# Mutating a minibinder against GTP cyclohydrolase 1 feedback regulatory protein

The target was GTP cyclohydrolase 1 feedback regulatory protein from Percomorphaceae.

Target sequence: MPYLLISTQIRLESGPTNVGDEFSDPEVMNYLGARKTTMLGNNFSEYHVDDPPRVVLDKLEKWGFRVLAMTGVGQTLVWCLHKELVV

Starting binder: SNHHSSASFFLALRRLMYFAAHFLSENPPEDEENVFRVIFAIPRALRDGEPPFEEFEKEAKRLGLSDKDVEILRRLLNNPEFQARMAALQ

Nothing was measured at the bench: all structures and effects on binding are a model's predictions.

## Design 1: R14T+E33M+F40W

Binder R14 formed a salt bridge with target E46, E33 touched target L68, and F40 lay across target A69, M70, T71, V78 and C80. The calculation strongly disfavored replacing them. No reliable binding mode emerged, so contacts could not identify the cause.

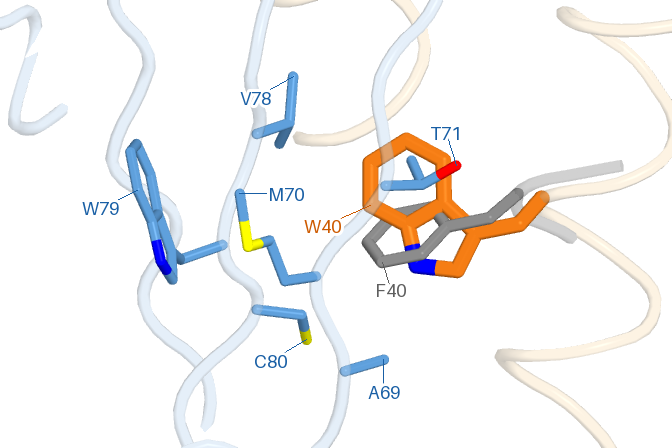
F40W near target A69, M70 and T71, with the old side chain gray, the new one orange and target residues blue. Each close-up shows one of several predicted models, with close polar atoms joined by dashes; some don't hold up in repeat predictions, and the text doesn't count them.

## Design 2: F9L+R14L+E33A

Binder F9 rested on target V73, R14 paired with target E46, and E33 met target L68. These mutations were predicted to weaken binding greatly. L9 lost steady contact, and L14 touched target N18 and F44 but could not form a salt bridge, probably a costly loss.

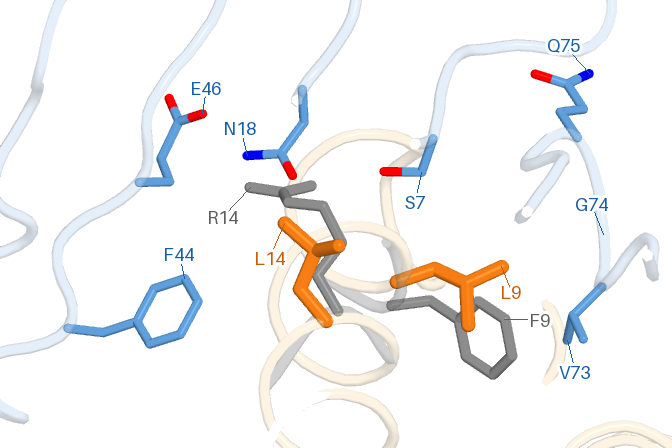
R14L and F9L with target N18, F44, E46 and V73.

## Design 3: Y18D+A21V+E33Q

Binder Y18 hydrogen-bonded to target E46 and the G20 backbone, while A21 and E33 touched target L5 and L68, respectively. The modelled interaction got much weaker. D18 sat near target D21, and charge repulsion plus the missing ring likely outweighed the contacts that binder V21 and Q33 gained.

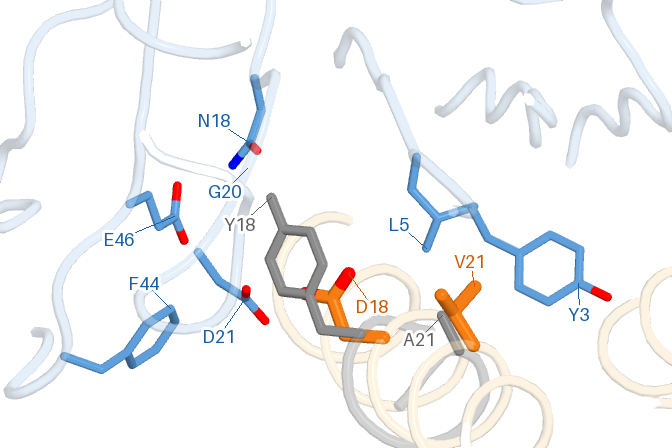
Y18D and A21V with target Y3, L5, D21 and E46.

## Design 4: F9D+R14K+F40H

Binder F9 contacted target V73, R14 reached target S7, N18 and E46, and F40 covered the target's A69–T71 strand. This design was predicted to bind far worse and could not be placed confidently. Polar replacements for both phenylalanines may have suited these largely nonpolar surfaces poorly.

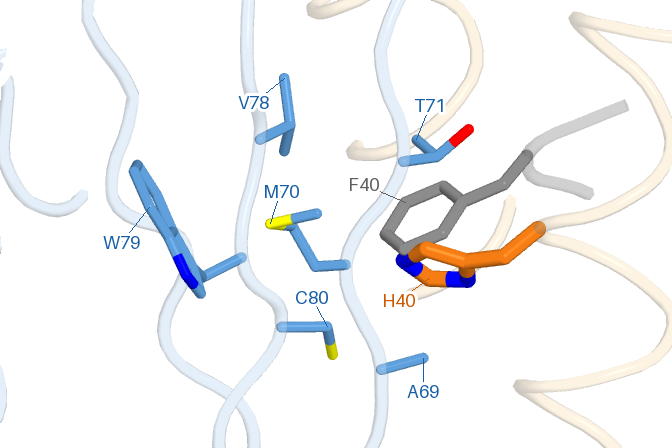
F40H with target A69, M70, T71 and V78.

## Design 5: R15L+Y18M+R37Q

Binder R15 leaned on target F44, Y18 bonded to target G20 and E46, and R37 grazed target A69. The combination was heavily disfavored by the calculation, leaving no dependable structure. Methionine cannot reproduce tyrosine's hydroxyl bonds, which offers one possible explanation.

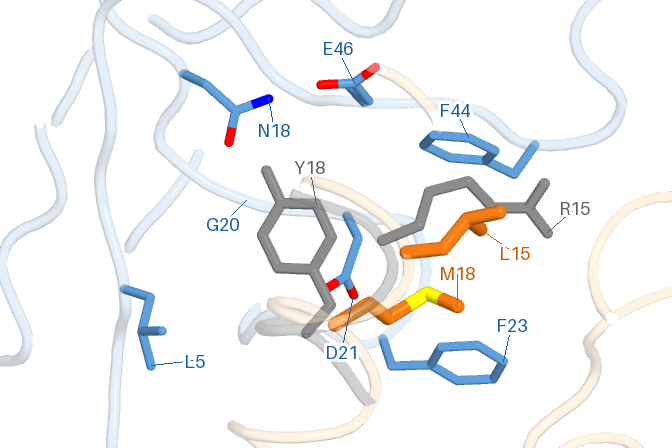
Y18M and R15L with target G20, D21, F44 and E46.

## Design 6: S6Y+S25Y+F40W

Binder S6 hydrogen-bonded to target Q9, S25 touched target Y3, and F40 sat over target A69–T71. With all three enlarged, the binder was predicted to bind much more weakly. Its placement was uncertain, so crowding is only a guess.

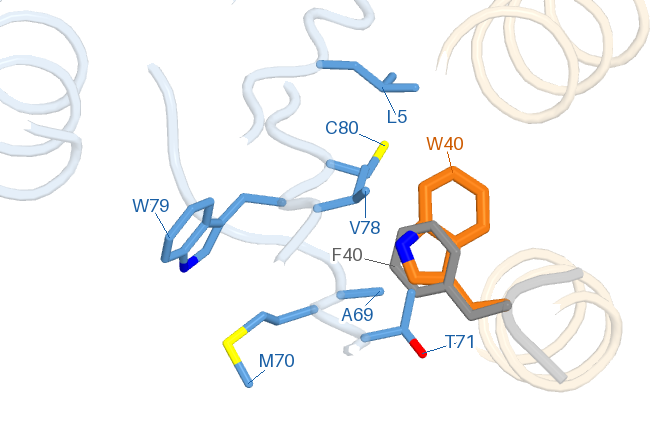
F40W with target A69, T71, V78 and C80.

## Design 7: A21V+P43A+L63R

Binder A21 touched target L5, P43 skimmed target V73, and L63 had no lasting target contact. The calculation favored this design, and it became the parent sequence. V21 reached target Y3 as well as L5, and binder M17 gained contact with target L5. Valine's extra methyl groups plausibly improved packing, although the mutation was never isolated and had not rescued design 3.

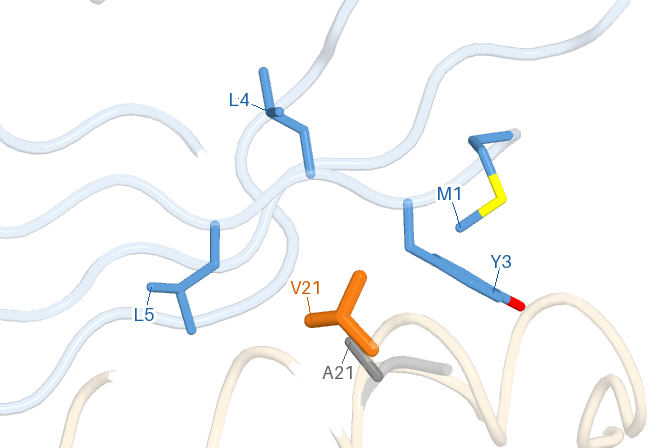
A21V with target Y3, L4 and L5.

## Design 8: F10A+E30D+E32P

Binder F10 lay against target S7, T8, Q9 and T76, E32 hydrogen-bonded to target Y3, and loop residue E30 made no steady contact. These mutations were predicted to strengthen binding and were carried forward. A10 only brushed the target, while P32 rested on target Y3 and L68. The contacts do not explain the gain, though proline may suit this early position in the second helix.

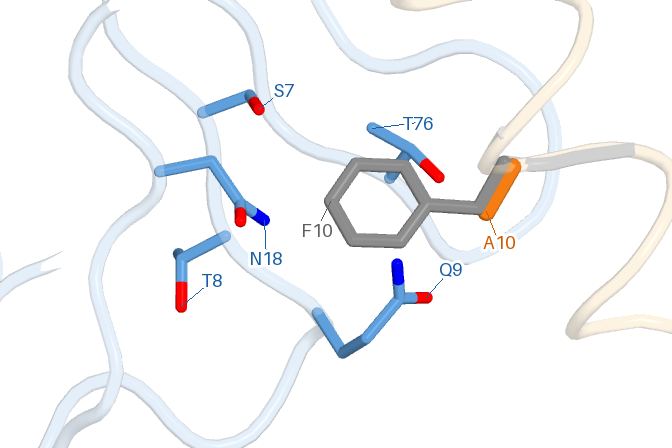
F10A with target S7, T8, Q9 and T76.

## Design 9: S6N+L13F+S25M+F40L

In the new parent sequence, S6 grazed target Q9, L13 touched target V73 and T76, S25 met target M1 and P2, and F40 spanned target A69–T71 and C80. The modelled interaction got weaker. F13 and M25 extended their contacts, but binder L40 retained only target T71, suggesting that leucine covered this patch less well.

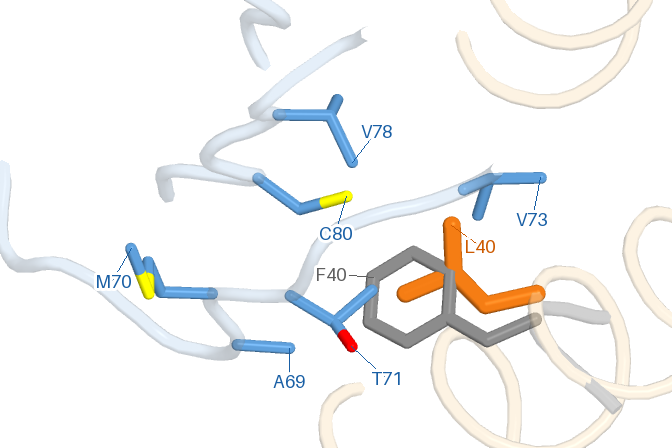
F40L with target A69, M70, T71 and C80.

## Design 10: L11M+H22R+A88E

Binder L11 touched target M39 and F44, H22 hydrogen-bonded to target D21, and A88 lacked a steady target partner. Predicted binding was essentially unchanged, and the parent sequence stayed. M11 kept target F44, and R22 kept target F23 without the hydrogen bond, which may therefore be dispensable.

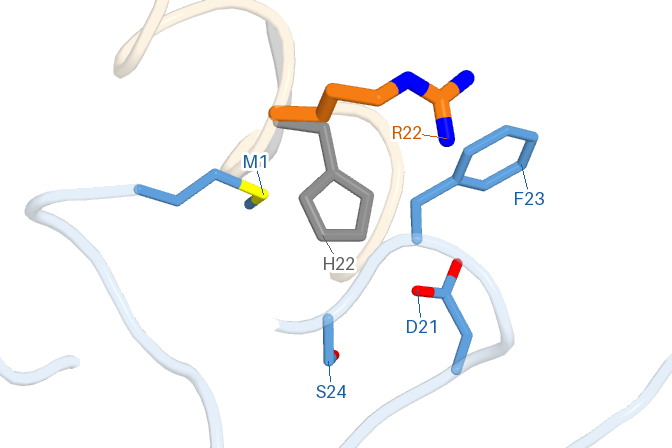
H22R with target M1, D21 and F23.

## Design 11: R14N+R15L+M17F+F36N

Binder R14, R15 and M17 engaged target E46, F44 and L5, respectively, while F36 contacted target Y3, L68 and C80. This design was predicted to bind far more weakly. N14 hydrogen-bonded to target S7 and E46, and N36 kept only target C80. Neutral hydrogen bonds may have been a poor substitute for the salt bridge.

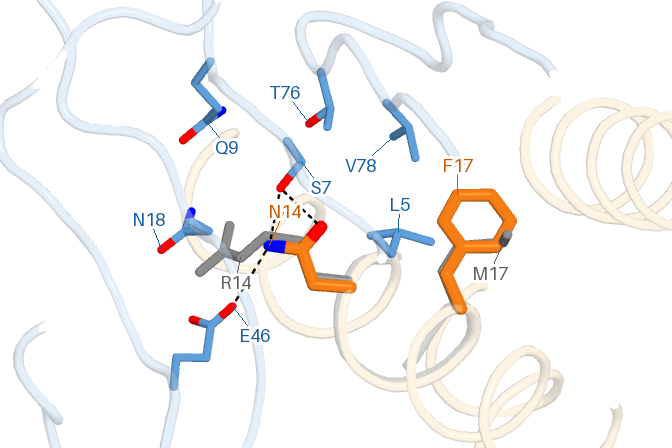
R14N and M17F with target L5, S7, E46 and V78.

## Design 12: R15W+F36Y+R44Y

Binder R15 touched target F44, F36 met target Y3, L68 and C80, and R44 bonded to target T71 and G72. The calculation disfavored these mutations by a wide margin. All three replacements kept those partners, so local contacts explain little, although binder L13 lost target V73 and T76.

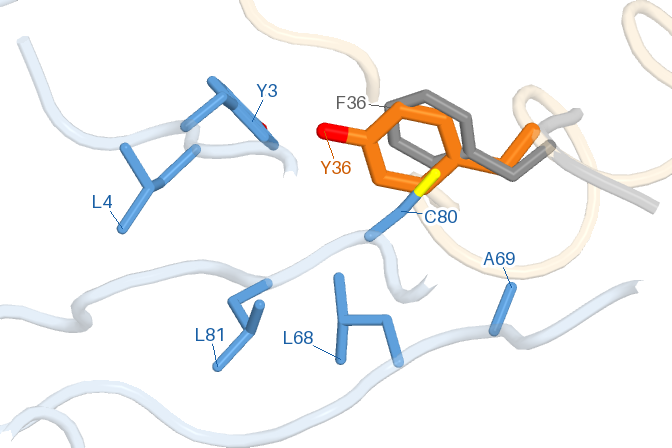
F36Y with target Y3, L68, A69 and C80.

## Design 13: P32F+E33M+F36Y

Binder P32 and F36 shared target Y3 and L68, while E33 lightly touched target L68 and A69. The modelled interaction became far weaker. F32 extended to target C80, and Y36 exchanged target Y3 and L68 for L5. Two large rings one helical turn apart may have competed for space.

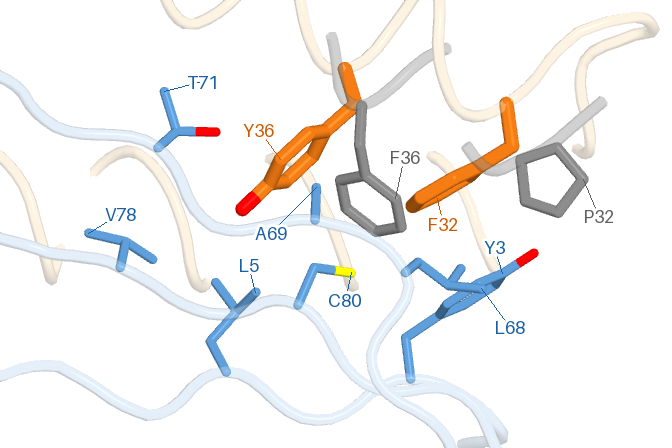
F36Y and P32F with target Y3, L5, L68 and C80.

## Design 14: R15I+Y18Q+V21E+R47F

Binder R15 touched target F44, Y18 bonded to target G20 and E46, V21 lay along target Y3–L5, and R47 skimmed target V73. Mutating them was predicted to weaken binding sharply. The binder shifted, with Q18 bonding to target D21 instead and E21 retaining only target Y3. Losing the ring and placing a charge near target L5 probably unsettled the first helix.

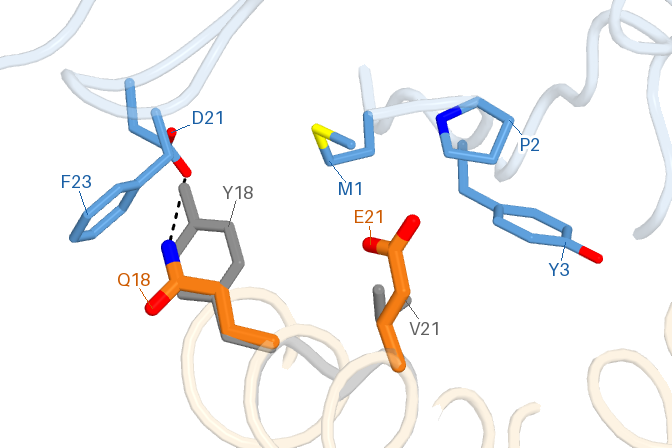
Y18Q and V21E with target Y3, D21 and F23, the old binder overlaid on the new pose.

## Design 15: S25A+P32I+E33L+F40Y

Binder S25 met target M1 and P2, P32 and E33 bordered target L68, and F40 covered target A69–T71. The design was predicted to bind much worse, with no trustworthy arrangement of the complex. Position 40 may not accommodate an added hydroxyl, but the other mutations could also be responsible.

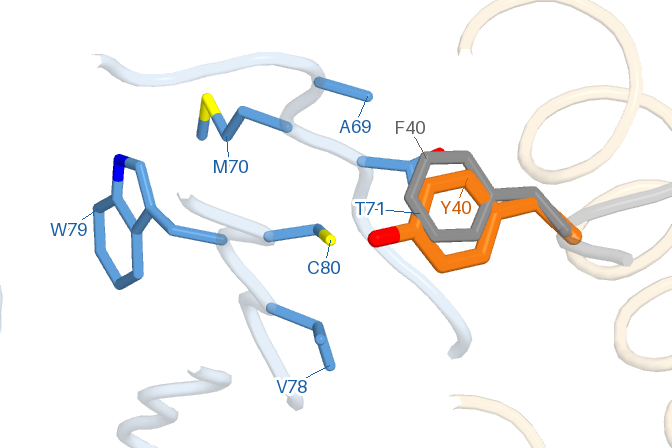
F40Y with target A69, M70, T71 and C80.

## Design 16: F36I+R37H+R47K

Binder F36 contacted target Y3, L68 and C80, R37 touched target A69, and R47 grazed target V73 and G74. The calculation showed no clear preference, so the parent sequence was retained. I36 met target A69 and C80, H37 kept target A69, and K47 touched target V73. Position 36 apparently did not require a ring.

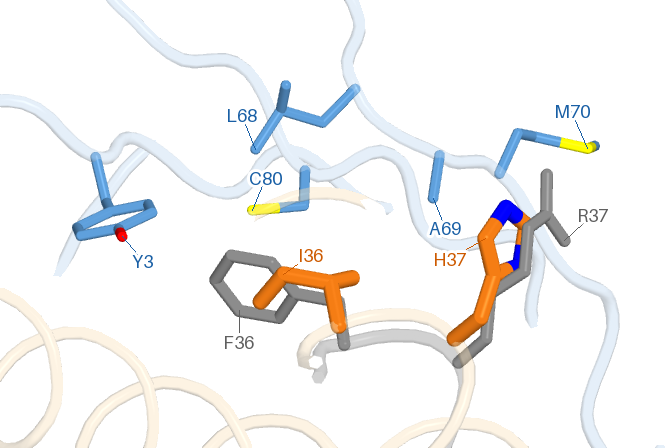
F36I and R37H with target Y3, L68, A69 and C80.

## Design 17: R15Y+P29G+R47K

Binder R15 rested on target F44, loop residue P29 touched target Y3, and R47 brushed target V73. This set was strongly disfavored by the calculation. Y15 added target L40, but G29 and K47 made no steady contact. Since R47K was tolerated in design 16, losing R15 or loosening the loop seems the likelier cause.

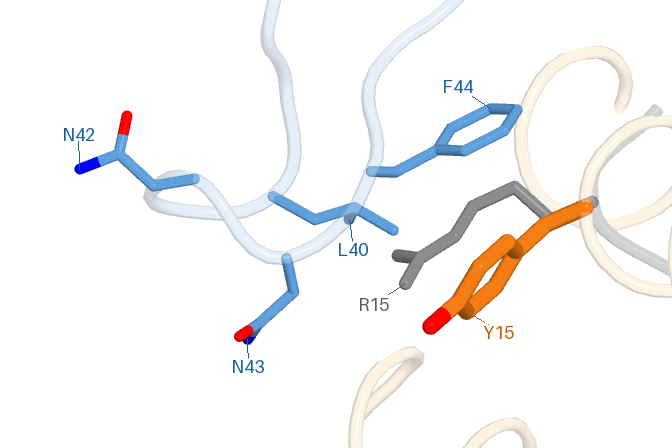
R15Y with target L40, N42 and F44.

## Design 18: L11R+S25D+P29V+F36M

Binder L11 touched target M39 and F44, S25 met target M1 and P2, and P29 and F36 both contacted target Y3. This design was predicted to bind more tightly, and all four mutations were kept. R11 preserved leucine's contacts, V29 only grazed target Y3, and M36 retained target C80. D25 added a hydrogen bond to the target's Y3 backbone, a plausible contributor that was not tested alone.

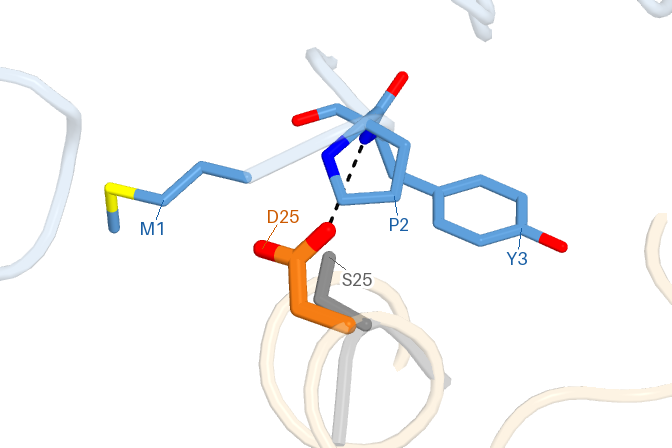
S25D with target M1, P2 and Y3.

## The resulting binder

Design 18 was the best overall and was predicted to bind far better than the starting binder. It carried F10A+L11R+A21V+S25D+P29V+E30D+E32P+F36M+P43A+L63R, and its interface was modelled with confidence.

Final sequence: SNHHSSASFARALRRLMYFAVHFLDENPVDDPENVMRVIFAIARALRDGEPPFEEFEKEAKRRGLSDKDVEILRRLLNNPEFQARMAALQ

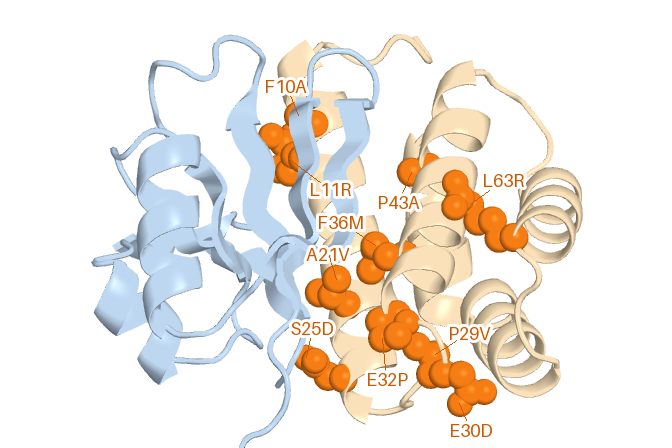
The whole final complex, with the target pale blue, the binder pale orange and side chains that differ from the start as orange spheres.

## What this target wants from a binder

The predictions favor two helices laid across the target's strands, apparently anchored by binder R14, Y18 and F40. Arginine at 14 supplies a salt bridge to target E46. Tyrosine at 18 combines ring packing with hydrogen bonds to target G20 and E46. Phenylalanine at 40 covers target A69–T71 with a flat, nonpolar face. Every design replacing one of these, or binder R15 beside target F44, was disfavored, though always alongside other mutations.

Around that core, the favored combinations placed a compact hydrophobic valine at 21 against target Y3 and L5, a hydrogen-bond acceptor at 25 by the target's Y3 backbone, and proline at 32 against target Y3 and L68. Binder position 10 did not need a ring, and 11 accepted long side chains, charged or not. Position 36 tolerated methionine or isoleucine, whereas designs with tyrosine or asparagine there fared poorly.

The predictions argue against acidic residues at binder positions 18 and 21, and against larger or more polar rings at 40. Extra contacts from bulkier side chains were not in themselves a sign of better predicted binding.